# Editing a minibinder against a trypsin-like serine protease

The starting design is an 89-residue minibinder that lays its third strand along a trypsin-like serine protease, with its first helix resting alongside.

Target: MKIAKLLAAAAAAALLLMPANSATAAPAEDSTVHKNIAGGSTTSVSAAPFAAQVSFDAAGTRVGCAGSQISASWVITAKHCNSTSLRSVRLGSTYLQSGGTVRTVAARYASPMGDVLLLKLSAPHYGTYVGLSGSFPASGEAAKVYGWGYQSEGSGAMSYFLKAADVTVTGQGSDPSGGPTVTTRSRTGHTLNGDSGGPLIVNGKLTGVLSTSSILPAQNPSDYTGYTNDHASVARNLSWITSVSGVPGS

Starting binder: MKTESFESGGFRQTVRVNPDNPFERNRLSREELRRKIEKFVKEVKKLKPEKNEEAIAKLLKKFLSEVNVPGITVSFVIKSGAVQVKRPV

Here is the predicted structure of the unmutated complex.
């Protein structure tokens, strides 16, 4: 039949263009098992130029948290990342522990009302900053999280590439400091250790600061929708953030 | 500071814990923490959370003393029967 010949010719042409010789843009799948943020996708600093690595040494090699650059001299992260060893942030890098610019921390300010920490950089870093959301997001809103944290509960290995995952806003919760959070349900991936302090992005704005998440099985599940994250609310901490950093909501 | 709160009636309930020591001591391995959380969740589910608030509070107090992890929060979604434990990440 004429239609069947056209469909076979199109399929044959696609097969000739695609086989093992094609330069695939698709990320390489882990050939062993999906044992490796859990799930989600690799991304880059071009998708999230404000993403920061928070390190417990001056050289930027002992990465333990993530953060977001909100102005030339200010990075926001989680209050529970405030160790006496916190020393530096890495900015403008896709890669764990390398690339971009390392800035030492000149001062740190802990929120009195939530799991939020402001870091003042010892020297400015000029780049693309994330705007601060002035509103608490509605239930059902799509959101993204970013980080270099663990890729599974079992392995405990951080990601060399910046990763992203899609989550859905489900309402309000509380962080360990007793502050208000945005609660999200995971969809394409889930936050794990080392992702704390990282951005929750809703409509292109920083809406939350990752605080806590539920525990996964040792092997990553095929469905993340049974797992949740809590993010310190930017909107509910905004007057304090602005008073310390000078960065207003938008 | 330690905060223990508990509500019933099929809505989300959250217990916040802020222990008096930092994150650097008396930590369980990740595997041990996961196993204790799973055991706790199973035990709470056996008790039909909306009808056994006092027994669940006792289980919660015991669990928190055993894990001694700063910033652990426990959420109950009694209406769906879901129980989740969250930790700083």
């Amino acid at each position: 039949m004429k239609i069947a010949k056209l469909l076979a010719a199109a399929a044959a042409a696609a097969l000739l263009l695609m086989p093992a010789n094609s330069a695939t843009a698709a990320p390489a799948e882990d050939s062993t098992v999906h044992k490796n943020i859990a799930g989600g996708s690799t991304t880059s600093v071009s998708a999230a130029p404000f993403a920061a690595q928070v390190s417990f040494d001056a050289a930027g090699t002992r990465v333990g948290c993530a953060g977001s650059q909100i102005s030339a001299s200010w990075v926001i992260t989680a209050k529970h990342c405030n160790s006496t060893s916190l020393r530096s942030v890495r900015l403008g890098s896709t890669y764990l522990q390398s690339g971009g610019t390392v800035r030492t921390v000149a001062a740190r300010y802990a929120s009195p009302m939530g799991d939020v920490l402001l870091l003042k950089l010892s020297a400015p870093h000029y780049g693309t900053y994330v705007g601060l959301s002035g509103s608490f997001p509605a239930s059902g809103e799509a959101a993204k999280v970013y980080g270099w944290g663990y890729q599974s509960e079992g392995s405990g290995a951080m990601s060399y590439f910046l990763k992203a995952a899609d989550v859905t806003v489900t309402g309000q919760g509380s962080d360990p400091s007793g502050g208000p959070t945005v609660t999200t349900r995971s969809r394409t991936g889930h936050t794990l250790n080392g992702d704390s302090g990282g951005p929750l992005i809703v409509n292109g704005k920083l809406t939350g600061v990752l605080s806590t998440s539920s525990i996964l099985p040792a092997q990553n599940p095929s469905d993340y929708t049974g797992y949740t994250n809590d993010h310190a609310s930017v909107a509910r901490n905004l007057s304090w953030i602005t008073s310390v950093s000078g960065v207003p909501g938008s | 500071m330690k905060t223990e709160s508990f509500e019933s009636g099929g809505f989300r309930q959250t217990v916040r814990v802020n222990p008096d020591n930092p994150f650097e001591r008396n930590r369980l391995s990740r595997e041990e923490l996961r196993r204790k959380i799973e055991k706790f969740v199973k035990e709470v589910k056996k008790l039909k959370p909306e009808k056994n608030e006092e027994a669940i509070a006792k289980l919660l107090k015991k669990f928190l003393s055993e894990v001694n992890v700063p910033g652990i929060t426990v959420s109950f979604v009694i209406k769906s029967g879901a129980v989740q434990v969250k930790r700083p990440v």

The binder's R87 pairs backbone to backbone with target S213, and its terminal V89 nestles among target L192, S196 and L210. On the helix, binder R30 forms a salt bridge with target E153, while R34 and I37 lean on target I215.

All structures here, and all verdicts on whether binding rises, falls or holds, come from computation rather than measurement. Edits are to the binder, and each design is compared with the incumbent, the best so far.

## N21S, T73I and S80T

What follows from N21S and S80T in loops, with T73I on the second strand?

Prediction: The combination is expected to help and becomes the incumbent. Binder T73 only grazed target T212; in a shifted pose, I73 rests against target D175 and P176. Binder S21 brushes target H80, and position 80 stays free. Added nonpolar contact may explain the gain, though no edit is isolated.

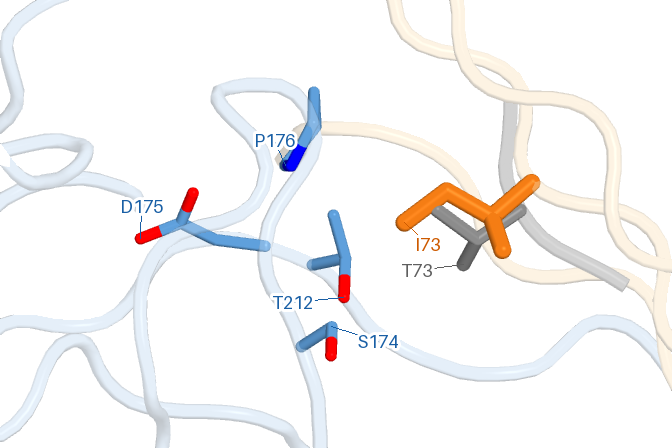
T73I near target D175 and P176, with the old side chain gray, the new one orange and target residues blue. Only one of the repeated predictions is pictured each time, with dashes for its possible hydrogen bonds; the text follows the consensus of the predictions, so the two can differ.

## R16E and P88F

How do R16E on the first strand and P88F on the third fare?

Prediction: They rank far worse and are dropped. No reliable placement emerges. Binder R16 lay near target D175, which might repel a glutamate, and P88 fitted against target H80 and T212, where phenylalanine may be too bulky.

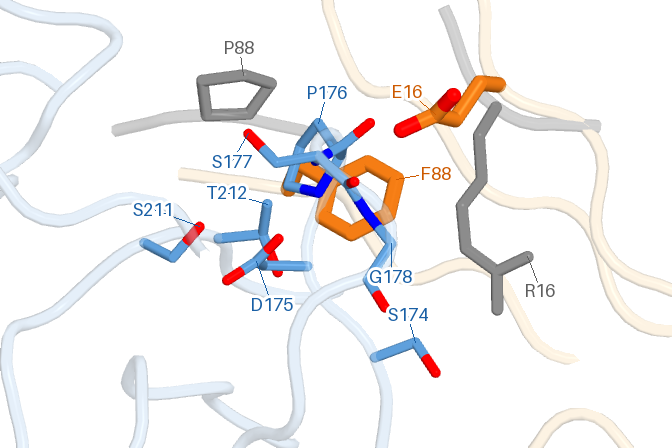
P88F and R16E laid onto the earlier pose, with target S174 to G178, S211 and T212.

## R87V

What does R87V do in the third strand?

Prediction: It is predicted to boost binding and joins the incumbent. Valine keeps arginine's backbone pairing with target S213 and its contact with target I215. The pose shifts, and binder R30 gains a hydrogen bond to target N193. Valine's preference for strands plausibly suits this extended segment.

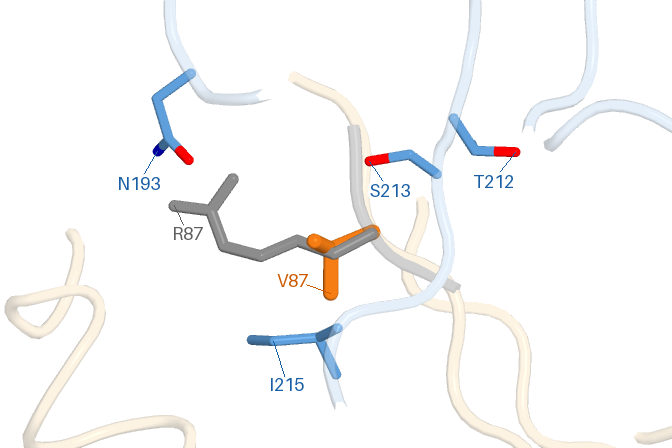
R87V beside target N193, S213 and I215.

## R30Q

What happens when R30Q removes a charge from the first helix?

Prediction: The edit is predicted to be tolerated, and the incumbent stays. Glutamine loses the salt bridge to target E153 but still touches it and hydrogen-bonds to target N193. The charge appears dispensable, though contacts gained in the shifted pose may compensate.

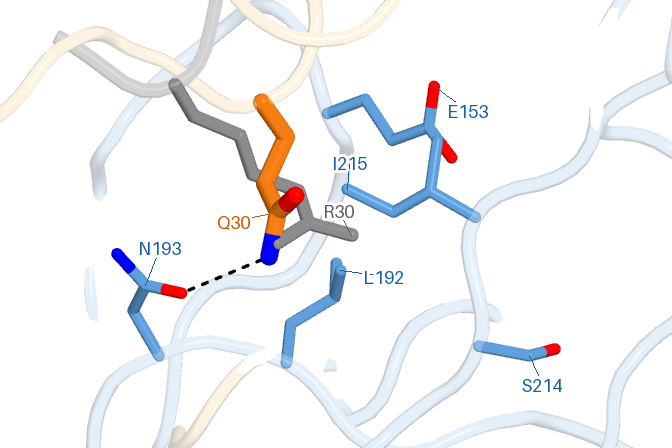
R30Q among target E153, L192, N193 and I215.

## N18D

And N18D, which adds a charge to a loop?

Prediction: This design ranks about the same and is set aside. Neither side chain holds a lasting contact with the target, and gains and losses elsewhere seem to balance.

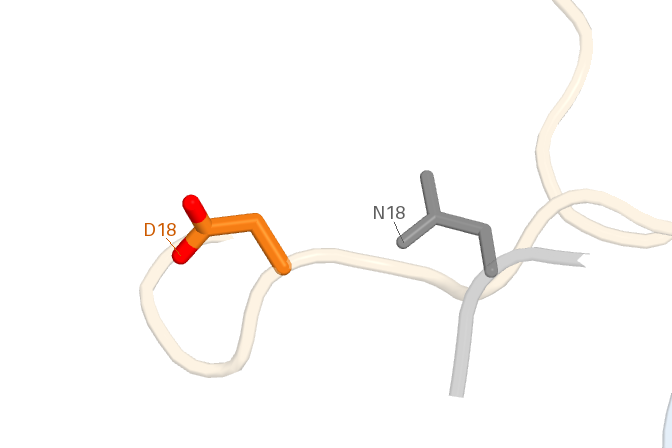
N18D, with the old binder laid onto the new pose and no target residue close enough to draw.

## P19W, V85A and V89L

What about P19W in a loop, V85A in the third strand and V89L at the terminus?

Prediction: A much weaker binder is expected, so none is kept. Binder W19 reaches target H80 and P176, which proline did not, and A85 retains backbone pairing with target I215. But L89 loses valine's backbone bonds to target D195 and S211. Leucine may fit this pocket poorly, although the other edits could contribute.

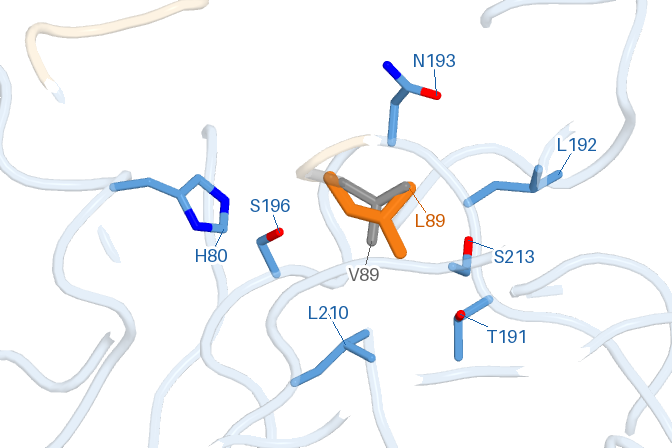
V89L among target T191, L192, S196 and L210.

## E24P and I37V

How does the binder respond to E24P in a loop and I37V in the first helix?

Prediction: The pair is predicted to be advantageous and is carried forward. Proline gives up a salt bridge to target R62, while valine, like isoleucine, touches target I215. Those contacts do not explain the gain; loop stiffening or the shifted pose might.

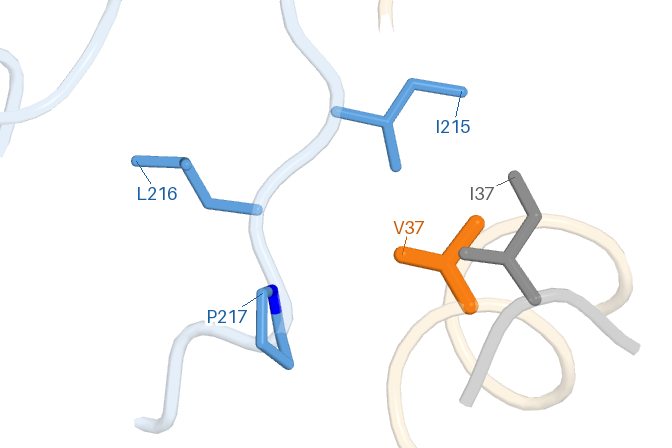
I37V beside target I215, L216 and P217.

## E31L

Does E31L, on the first helix, make a difference?

Prediction: Little change is expected, and the incumbent stands. Both side chains merely skim target E153, so removing the like charge probably offers little.

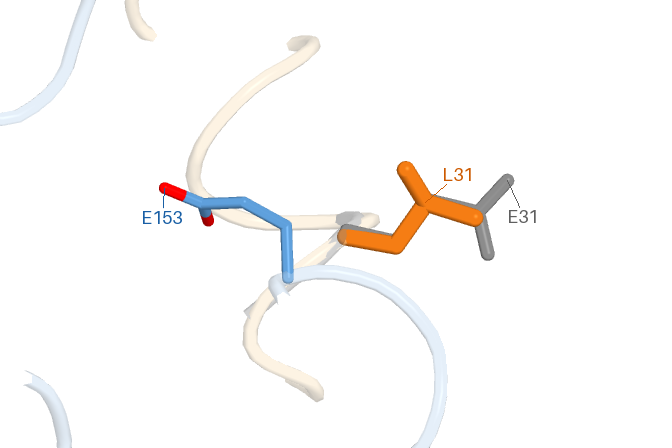
E31L near target E153, with the old binder laid onto the new pose.

## F6L, P22Q and R30Q

What if the loop edits F6L and P22Q accompany R30Q?

Prediction: The set ranks level and is not adopted. Binder position 6 stays unengaged, and Q22 loosens proline's contacts with target H80 and N82. Of arginine's partners, Q30 retains only target E153. Binder R34 now forms a salt bridge with that glutamate, perhaps compensating.

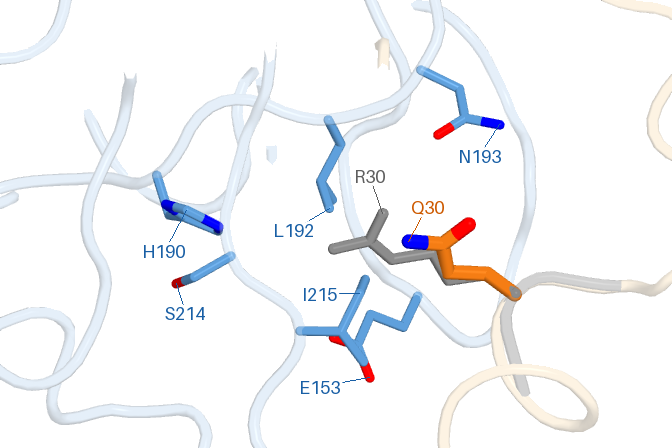
R30Q with target E153, L192, N193 and I215.

## R16E, R34D and V89S

Where do R16E on the first strand, R34D on the first helix and terminal V89S lead?

Prediction: They are predicted to be severely damaging and are discarded. In a different pose, binder E16 loses arginine's contact with target P176, and D34 leaves target I215 and sits near the like-charged E153. Binder S89 hydrogen-bonds to target S213 but loses contact with target L192. Repulsion and a poorly filled pocket are both plausible causes.

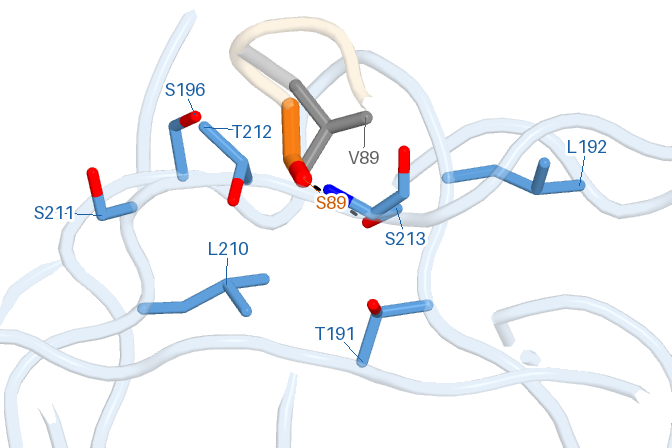
V89S among target L192, S196, L210 and S213.

## P22W and Q84H

What comes of P22W in a loop and Q84H on the third strand?

Prediction: Binding is expected to hold steady, leaving the incumbent in place. Binder W22 keeps proline's contact with target H80 but not N82. Histidine forfeits glutamine's hydrogen bond to target T228, suggesting that bond is not essential.

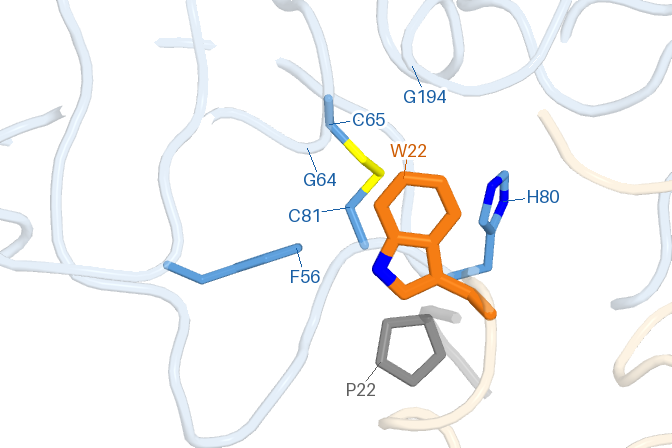
P22W near target F56, H80 and C81, with the old binder laid onto the new pose.

## V85F

What does an aromatic ring do in the third strand, with V85F?

Prediction: It is predicted to diminish binding sharply and is rejected. Backbone pairing with target I215 survives, but the pose shifts and binder V37 loses its contact with that residue. The ring may be wedging the helix away.

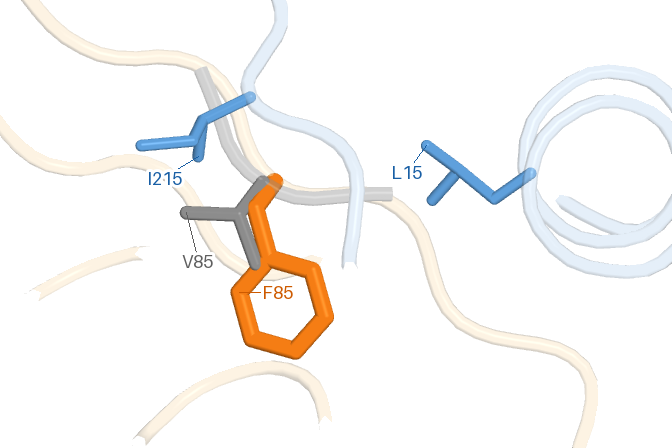
V85F beside target L15 and I215.

## S21V

How does the loop edit S21V compare?

Prediction: It is predicted to be neutral, so serine remains. A glancing contact with target H80 gives way to one with target L15, probably too slight to matter.

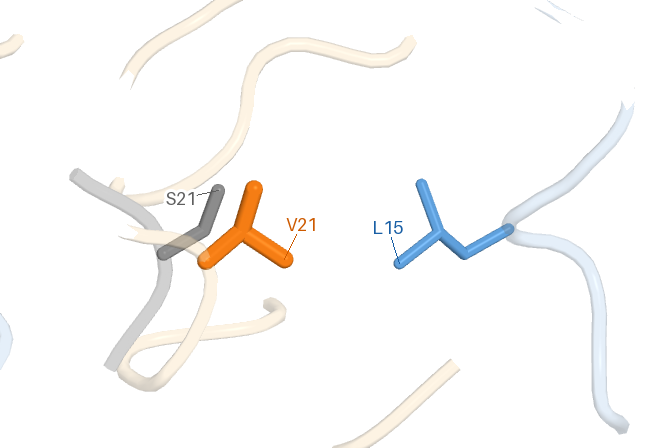
S21V near target L15, with the old binder laid onto the new pose.

## F6I, F23R and K86N

What results from F6I and F23R in loops, plus K86N in the third strand?

Prediction: This is expected to be a stronger binder and becomes the incumbent. Binder N86 trades lysine's salt bridge with target D230 for hydrogen bonds to target T212 and D230. Binder R23 touches target A20, whereas phenylalanine met F56, C81 and S83; position 6 stays free. A short polar side chain may suit position 86, but the credit cannot be divided.

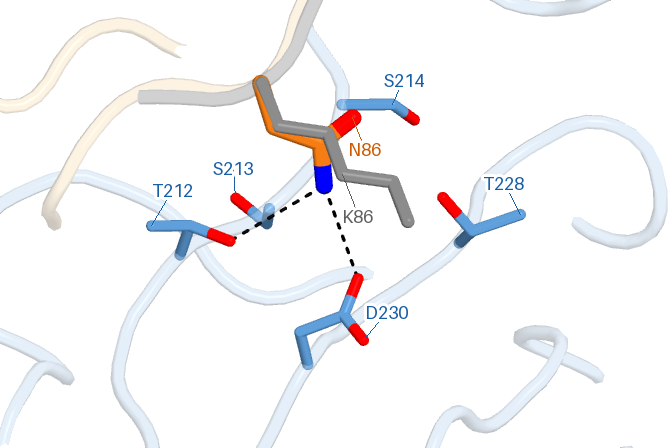
K86N among target T212, S214 and D230, with the old binder laid onto the new pose.

## G10L, T14V and R23F

What about G10L and R23F in loops, with T14V on the first strand?

Prediction: Together they are expected to hurt and are not kept. Binder position 10 remains unengaged, V14 loses threonine's faint touch on target A4, and F23 loses arginine's contact with target A20. Binder Q13 also slips off target I3, so the cost may lie in looser contact with the target's N-terminal segment.

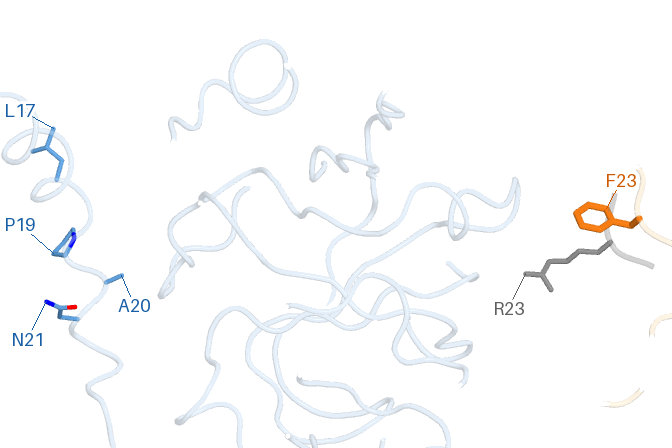
R23F near target L17, P19, A20 and N21.

## I78T, N86G and V89I

How do I78T in a loop, N86G in the third strand and terminal V89I turn out?

Prediction: The design ranks much worse, and the incumbent stays. It cannot be placed with any certainty. Binder I78 had rested on target I3, N86 had bonded to target T212 and D230, and V89 had filled the pocket. Added polarity, flexibility and bulk, respectively, could each be responsible.

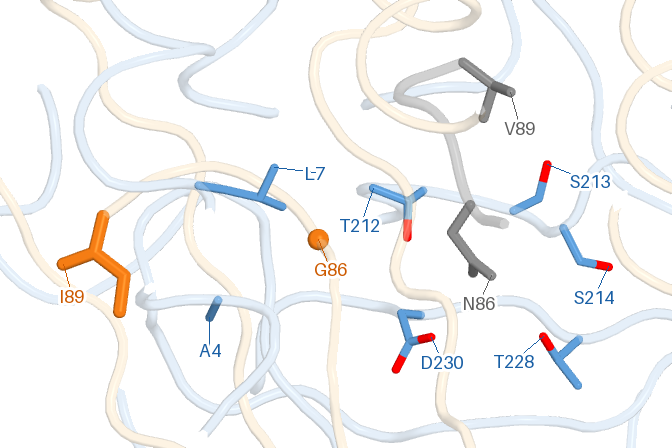
V89I and N86G laid onto the earlier pose, with target T212, S213, S214 and D230.

## What the target wants

The best design carries F6I, N21S, F23R, E24P, I37V, T73I, S80T, K86N and R87V. It ranks far better than the start, and its interface is predicted with confidence.

Final binder: MKTESIESGGFRQTVRVNPDSPRPRNRLSREELRRKVEKFVKEVKKLKPEKNEEAIAKLLKKFLSEVNVPGIIVSFVIKTGAVQVNVPV

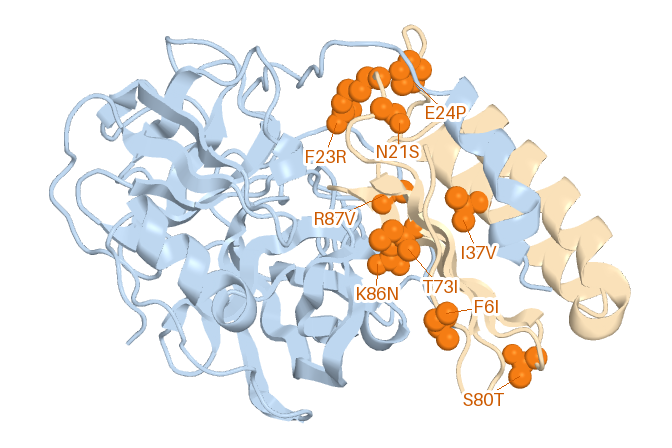
The final complex, target pale blue and binder pale orange, with side chains that differ from the start as orange spheres.

The predictions favor an extended binder strand paired with target S213 and I215: valine at 85 and 87, a polar residue such as asparagine at 86 facing target D230, proline at 88 and valine in the terminal pocket at 89. The case for V87, and against phenylalanine at 85, rests on single edits.

Around that strand, they favor nonpolar binder residues at 33 and 37 against target I215, at 73 against target P176, and at 56, 60, 76 and 78 against target I3 and L7, though these are largely untested individually. Binder position 30 accepts arginine or glutamine.

The predictions discourage acidic binder residues at 16 and 34, near target D175 and E153, a ring at 88, glycine at 86, and leucine, isoleucine or serine at 89. Each of these appears only alongside other edits, so its own cost remains an inference.